The target is a GIY-YIG nuclease family protein from Bacillota.

Target sequence: MSYYIYMVRCEDGSHYTGITTDPRRRMREHVLRLSPGAKYTKSHRVIALDALWSAETRSEACRLEAAVKRLRAEQKRALIAQPDRLHDFLGARIDASRYTPEPLFSLDELLAAQN

Starting binder: SHVRLDLISSEDSRRRFIRIMRREMLDQARAAGDREAEEELLAFFEMLLSDVGKLTALDVVDMIRARAEDFPDVFSEEEVEEMLAEAARQ

Predicted starting complex, target first:
């Protein structure tokens, strides 16, 4: 079982960070504003999935989530531009070797595949 | 008020801090009637206590802050910071 850490972009340019075991289900919940979603994404429309990592344990996922949430907005954007460089941004807080950058998917395509 | 990390620098003090936070956050989820938050918080704190030997004081505080953000109808940022600071003083 893999745990995923994600960053989504909202329409105002801000980012929300979260964890899930099922990224496609979670992104649908965010885009459709399904409860009990994060309050931030209920009031800030999600428009894109900008980063996705996997980890083997919940503890590792929680560590990365917490570390990312401490970054300033500029730092978050820099990390998103180089998602394979976790060590450069967060190496003092996390062991970057525990995380694998994952392929992103289109939220528009995700919603279109829903029948 | 920010959490004084030096007050929870030992594993024993981190365990005590985690147990205080578990009690306080579960009490608030129960008072709000939010069963999903309650169940997720139980699983989260079980993981924290299991892994406490591998976690720094900063890890613990940051993970609790991050978890509370997923339940904003139960926890305000200010209330979480106050609970964390008070727990660290005990």
């Amino acid at each position: 079982m893999s745990y995923y850490i994600y960053m989504v972009r909202c329409e105002d340019g801000s980012h929300y960070t979260g964890i899930t075991t099922d990224p496609r289900r979670r992104m649908r919940e965010h885009v459709l504003r399904l409860s009990p979603g994060a309050k931030y994404t209920k009031s800030h429309r999600v428009i894109a999935l900008d980063a996705l990592w996997s980890a083997e344990t919940r503890s590792e996922a929680c560590r990365l989530e917490a570390a990312v949430k401490r970054l300033r907005a500029e730092q978050k954007r820099a990390l998103i531009a180089q998602p394979d460089r976790l060590h450069d941004f967060l190496g003092a807080r996390i062991d970057a070797s525990r995380y694998t950058p994952e392929p992103l998917f289109s939220l528009d395509e995700l919603l279109a595949a829903q029948n | 008020s920010h959490v004084r990390l030096d007050l929870i620098s030992s594993e024993d003090s981190r365990r005590r801090f985690i147990r205080i936070m578990r009690r306080e956050m579960l009490d608030q989820a129960r008072a709000a009637g939010d069963r999903e938050a309650e169940e997720e918080l139980l699983a989260f704190f079980e993981m924290l206590l299991s892994d406490v030997g591998k976690l720094t004081a900063l890890d613990v505080v940051d993970m609790i802050r991050a978890r509370a953000e997923d339940f904003p109808d139960v926890f305000s940022e200010e209330e979480v910071e106050e609970m964390l600071a008070e727990a660290a003083r005990q």

All structures and binding outcomes here are computer predictions, not measurements.

The first variant, with binder substitutions p.Met63Leu, p.Arg67Asn and p.Asp73Trp, is predicted to bind far more weakly than the start. Originally Met63 rests against target Cys62, Arg67 forms a salt bridge with target Glu65, and loop residue Asp73 has no stable contact. Neutral asparagine cannot keep that bridge, a plausible cost, but the variant yields no reliable binding pose to inspect.

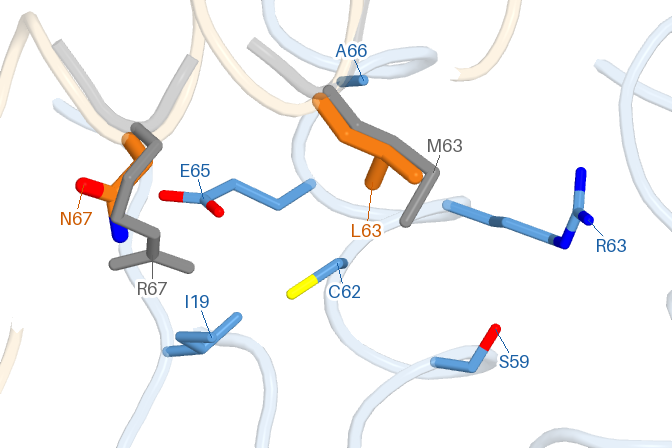
p.Met63Leu and p.Arg67Asn, old side chains gray and new ones orange, with target residues including Cys62 and Glu65 in blue. The close-ups each come from a single predicted structure, whose polar contacts are dashed; only those that persist from model to model count as bonds in the text.

Pairing p.Leu58Glu with p.Met63Leu, both in helix 4, also gives much weaker predicted binding. Leu58 originally grazes target Arg93, and the variant cannot be placed with confidence. The shared p.Met63Leu suggests that branched leucine fits less well than flexible methionine, though neither variant isolates it.

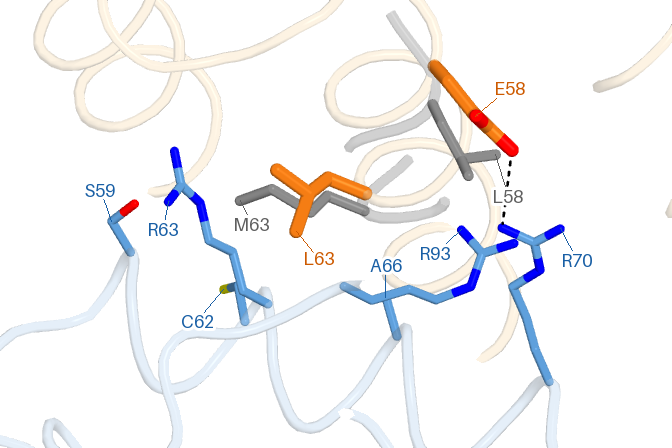
p.Leu58Glu and p.Met63Leu with target Cys62, Arg63, Ala66 and Arg93.

With p.Leu42Ala in helix 3 and p.Leu84Ile in helix 5, the binder is predicted to bind far more tightly. Neither position contacts the target steadily, before or after. However, binder Ala43 gains a backbone hydrogen bond to target Arg58, and binder Asp51 settles against target Ser59, so helix 3 may be seated differently. This becomes the running best.

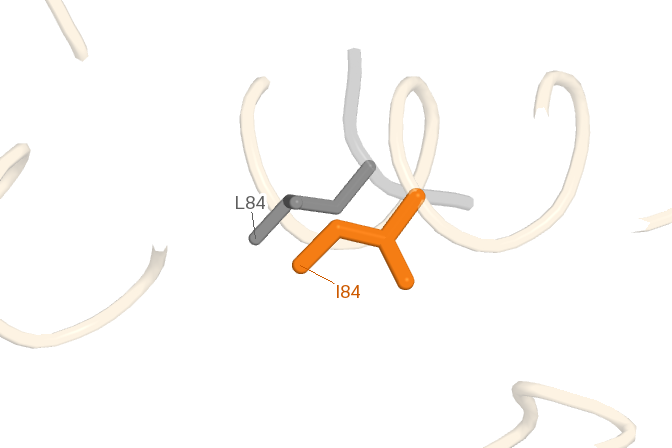
p.Leu84Ile, with no target residue close enough to draw.

Adding p.Phe44Trp, p.Asp59Lys and p.Asp73Trp weakens predicted binding. The pose changes: position 44 loses its light touch on target Arg58, and position 73 moves from target Lys39 to graze Arg58. Lys59 loses the aspartate's salt bridge to target Arg63, making charge reversal a likely contributor.

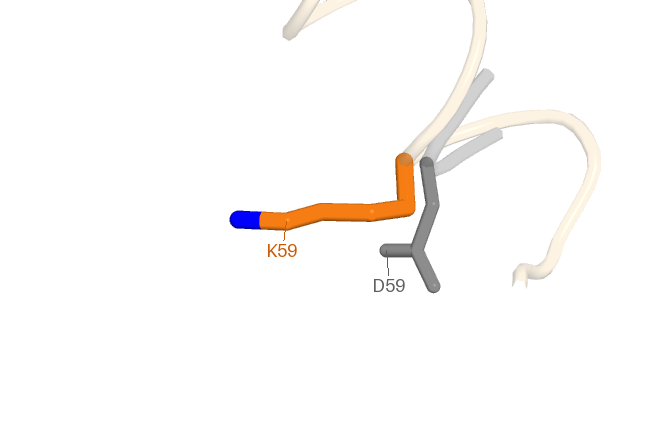
p.Asp59Lys, with the old binder overlaid on the new pose and no target residue nearby.

The variant with p.Ala43Val and p.Leu55Pro is predicted to bind much more weakly. In the running best, Ala43 hydrogen-bonds to target Arg58 and loop residue Leu55 brushes target Arg63. Valine is a poorer helix former and proline restricts the backbone, but without a trustworthy pose either explanation is speculative.

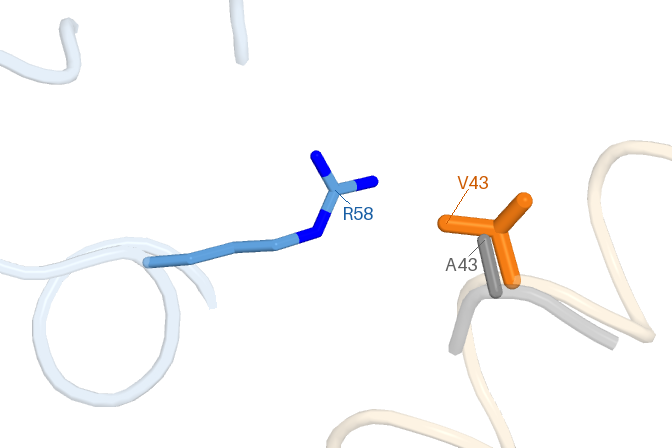
p.Ala43Val beside target Arg58.

Next, p.Glu40Ile and p.Leu58Asn sharply weaken modelled binding. In an altered pose, position 40 leaves the edge of target Arg58 to lie against target Ile19, while Asn58 loses leucine's packing against target Arg93. The new hydrophobic contact apparently does not compensate.

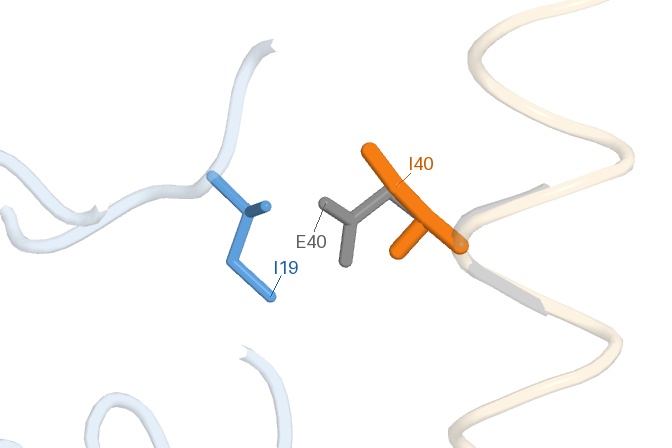
p.Glu40Ile with target Ile19, the old binder overlaid on the new pose.

A binder carrying p.Ala43Asp and p.Asp62Trp is predicted to bind more weakly. Asp43 keeps the backbone hydrogen bond, and Trp62 still leans on target Arg70, but the salt bridges to target Arg70 and Arg93 disappear. That loss seems to outweigh a new bridge from binder Asp73 to target Lys39 and relief of the repulsion between binder Arg65 and target Arg70.

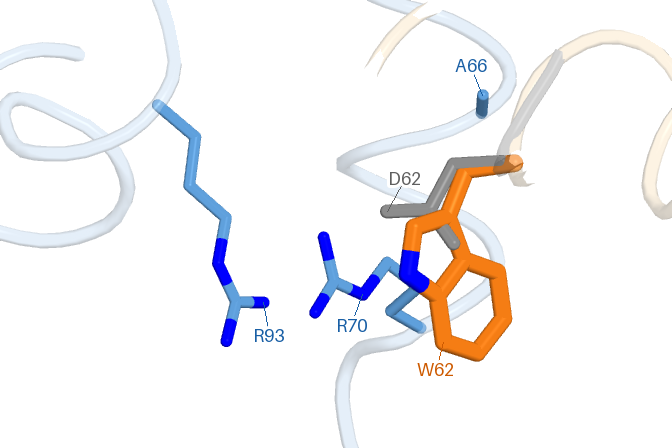
p.Asp62Trp with target Ala66, Arg70 and Arg93.

Combining p.Asp51Glu and p.Arg67Ile lowers predicted affinity. The longer Glu51 still touches target Ser59 but no longer hydrogen-bonds to it, and binder Ala43 loses its bond to target Arg58. Ile67 removes a positive charge near target Arg58 and Lys69 but surrenders the bridge to target Glu65. The lost polar contacts probably dominate.

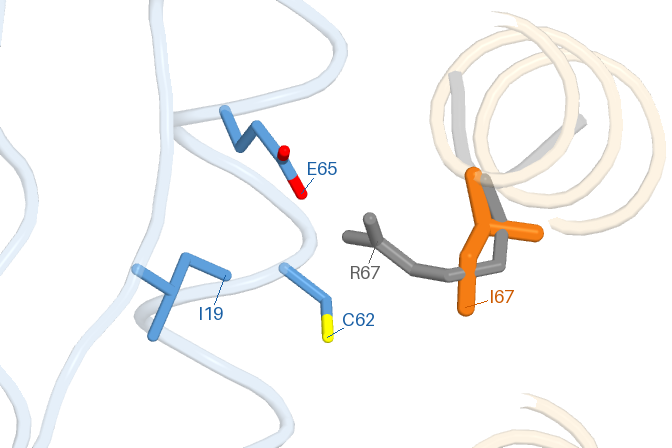
p.Arg67Ile with target Ile19, Cys62 and Glu65.

With p.Phe44Leu, p.Arg67Tyr and p.Asp70Met, predicted binding is far weaker, and no dependable pose emerges. Phe44 only skims target Arg58 in the running best. The likelier costs are the Arg67 bridge to target Glu65, along with Asp70's hydrogen bond to target Tyr16 and bridge to target Lys69.

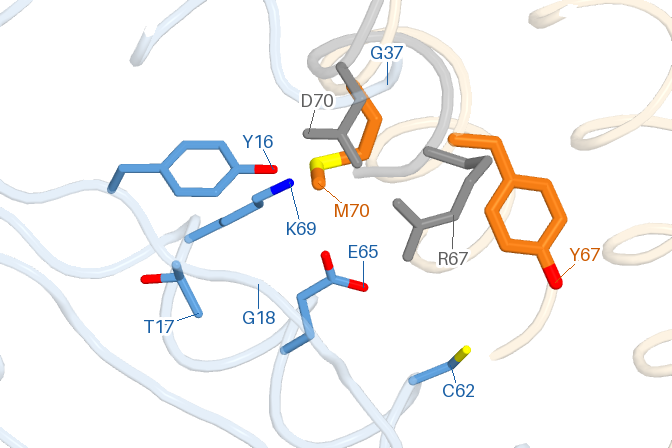
p.Arg67Tyr and p.Asp70Met overlaid on the earlier pose, with target Tyr16, Glu65 and Lys69.

The variant with p.Phe44Asp, p.Met47Gln and p.Arg65Trp is predicted to bind far more weakly. Met47 normally lies across target Arg58, Ser59 and Cys62. Making it and neighboring Phe44 polar may cost more than removing Arg65's charge near target Arg70 saves, although the new pose is too uncertain to tell.

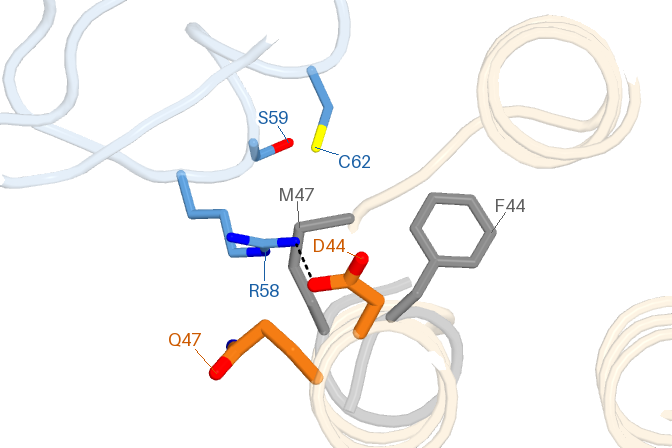
p.Phe44Asp and p.Met47Gln with target Arg58, Ser59 and Cys62.

The variant with p.Glu46Lys, p.Leu55Phe and p.Ile84Leu is predicted to bind more tightly. Where Leu55 only brushes target Arg63, the larger Phe55 ring packs against both Ser59 and Arg63. Binder Asp59 gains a bridge to target Arg93, while binder Ala43 loses its hydrogen bond. Positions 46 and 84 make no stable contact, so Phe55 is the likeliest contributor, though it is not isolated. The new running best carries Ala42, Lys46 and Phe55, with Leu84 restored.

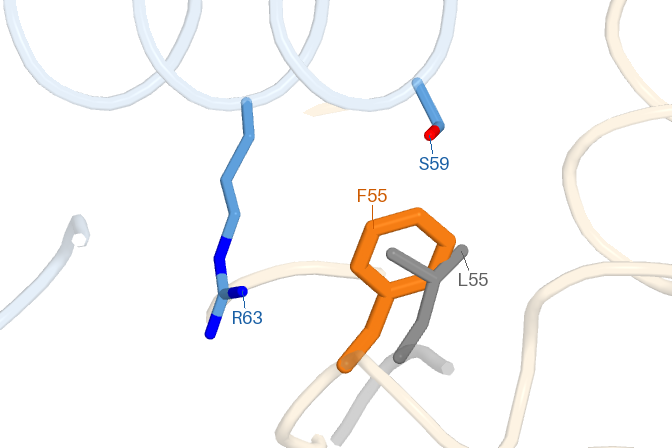
p.Leu55Phe with target Ser59 and Arg63.

Introducing p.Asp51Gln and p.Asp70Glu makes predicted binding much weaker. Glu70 gains packing and hydrogen bonds with target Tyr16 and a bridge to target Arg26. But Gln51 keeps only its hydrogen bond to target Ser59, binder Phe55 leaves that serine, and binder Leu58 and Asp59 lose their hold on target Arg93. Gains at one end seem to come at the other's expense.

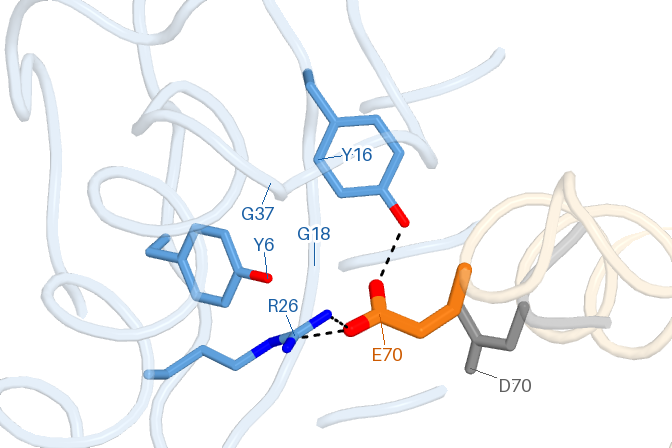
p.Asp70Glu with target Tyr6, Tyr16 and Arg26.

For p.Glu36Asp with p.Phe44Glu, both in helix 3, the prediction is far weaker binding, without a convincing pose. Glu36 hardly reaches target Pro36 in the running best, whereas Phe44 now sits against target Cys62. Putting a charge into that nonpolar contact is the more plausible problem.

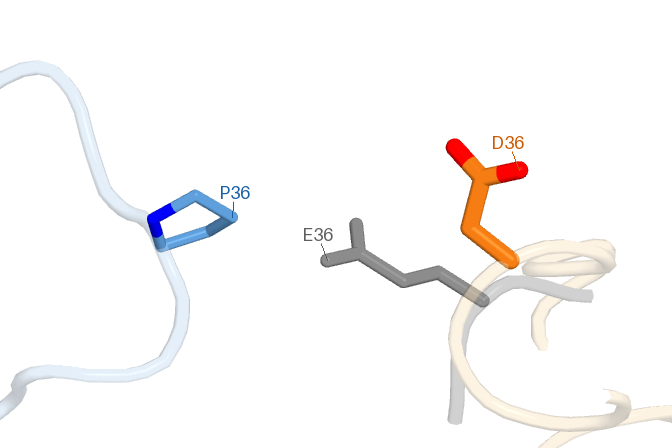
p.Glu36Asp overlaid on the earlier pose, with target Pro36.

With p.Ala43Glu and p.Pro72Ile, the binder is predicted to bind much more weakly. Position 43 grazes target Arg58 either way. Pro72 nestles against target Gly37 and Lys39, but isoleucine only brushes Lys39. Despite new contacts with target Ser35 and Tyr16, binder Asp51 loses target Ser59 and binder Asp59 loses its bridge to target Arg93.

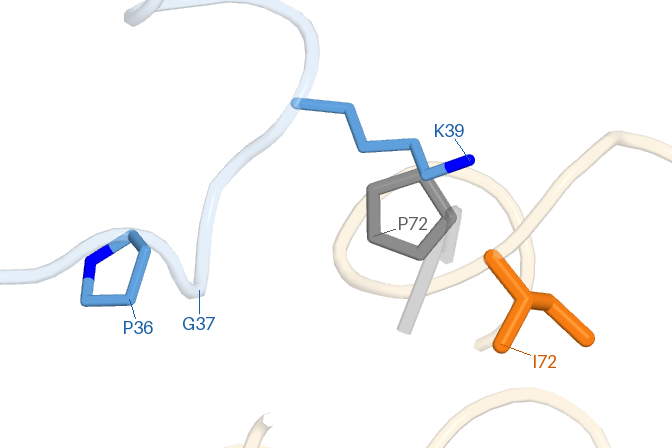
p.Pro72Ile with target Pro36, Gly37 and Lys39.

Pairing p.Ala43Glu with p.Glu78Asp leaves predicted binding about the same, and the running best stands. Glu43 again only grazes target Arg58, and position 78 in helix 5 has no steady contact. Since Glu43 is tolerated here, the previous loss probably comes from replacing Pro72, whose rigid ring may shape its loop.

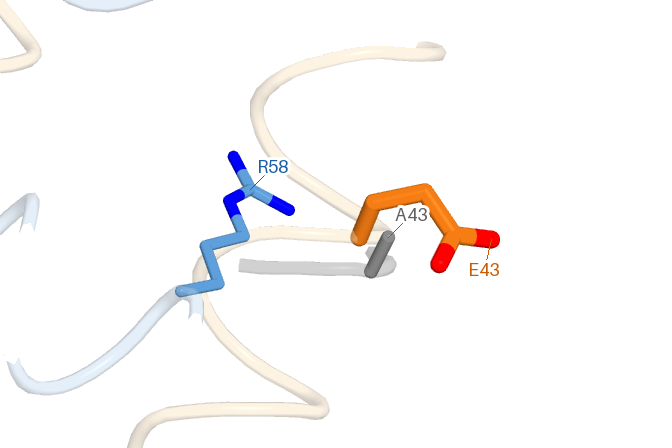
p.Ala43Glu beside target Arg58.

Substitutions p.Asp62Lys and p.Pro72Glu greatly weaken predicted binding. The pose shifts, Lys62 loses the bridges to target Arg70 and Arg93, and Glu72 pairs with target Lys69 while lying against like-charged target Glu65. Repulsion between Lys62 and the two arginines could contribute, as could losing the proline.

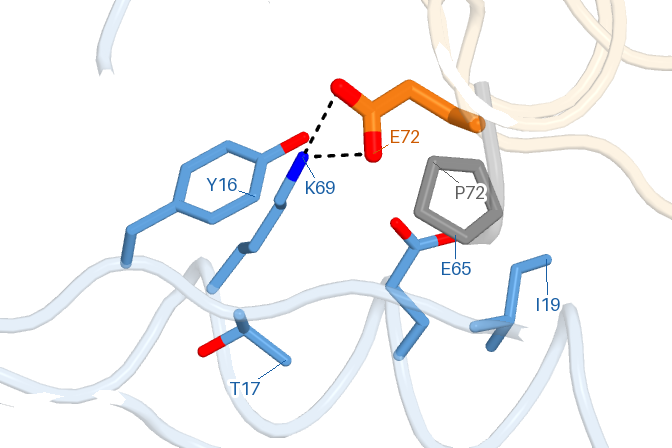
p.Pro72Glu with target Glu65 and Lys69, the old binder overlaid on the new pose.

A variant with p.Glu40Asp, p.Asp62Tyr and p.Phe71Asn is predicted to bind far more weakly. The shorter Asp40 loses a salt bridge to target Arg58. Tyr62 touches and hydrogen-bonds to target Arg70 but forms neither of aspartate's bridges, and binder Leu58 and Asp59 also disengage from target Arg93. Loop position 71 stays marginal, so the lost charge pairs are the most visible explanation.

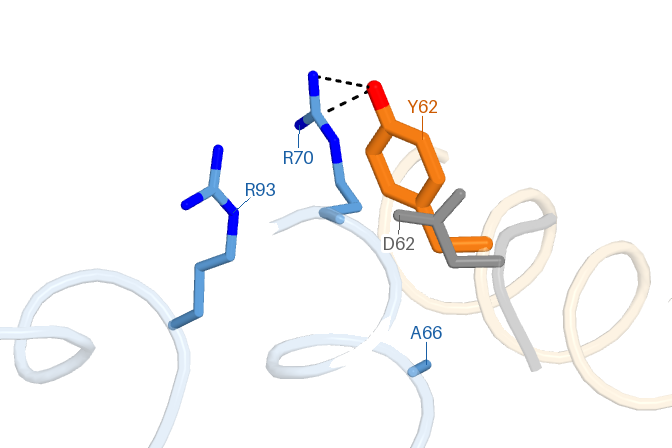
p.Asp62Tyr with target Ala66, Arg70 and Arg93.

Combining p.Ala43Ile, p.Ser50Asn and p.Phe55Leu gives much weaker predicted binding. Ile43 gains packing against target Arg58, and position 50 stays out of steady contact. Leu55 loses target Ser59 and scarcely reaches target Arg63, supporting a role for the aromatic ring, although the other substitutions may contribute.

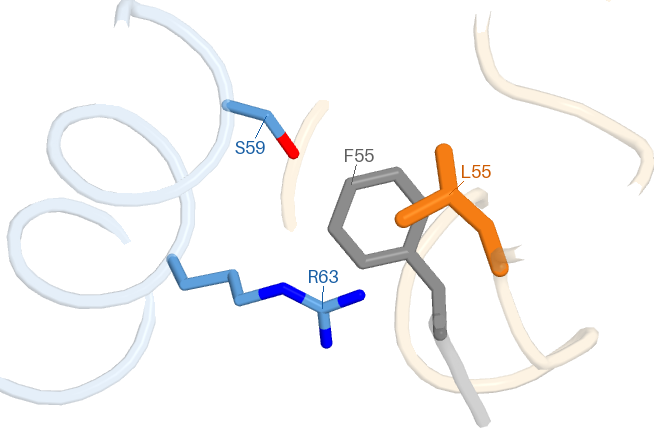
p.Phe55Leu with target Ser59 and Arg63.

The best design overall carries p.Leu42Ala, p.Glu46Lys and p.Leu55Phe, and is predicted to bind far more tightly than the start.

Final binder: SHVRLDLISSEDSRRRFIRIMRREMLDQARAAGDREAEEELAAFFKMLLSDVGKFTALDVVDMIRARAEDFPDVFSEEEVEEMLAEAARQ

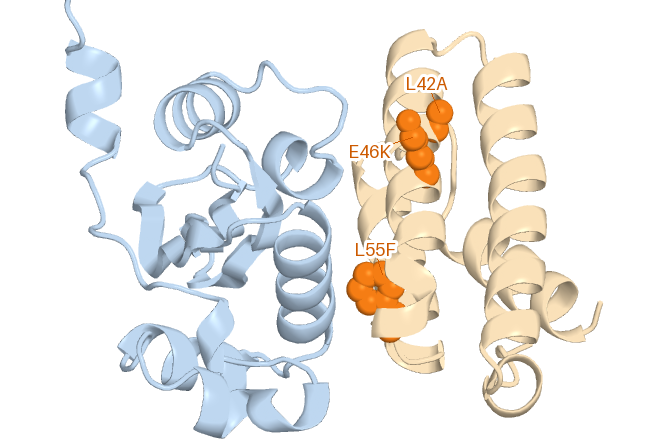
The final complex, with the target pale blue, the binder pale orange and side chains that differ from the start as orange spheres.

The predictions favor a binder that meets this target's arginines with acidic side chains: Glu40 for target Arg58, Asp59 for target Arg63 and Arg93, and Asp62 for target Arg70 and Arg93. Binder Arg67 complements target Glu65, and the short Asp51 suits target Ser59. They also favor nonpolar packing, with binder Phe44, Met47, Phe55 and Met63 along the target helix from Arg58 to Ala66, Leu58 against target Arg93, and Pro72 against target Gly37 and Lys39. A small residue at binder position 42 may help indirectly.

Because substitutions always come in groups here, these individual preferences are inferences. The predictions argue against neutralizing or reversing the paired charges, making the packing residues polar, replacing binder Pro72, or gaining contacts near target Tyr16 at the cost of those with target Ser59 and Arg93.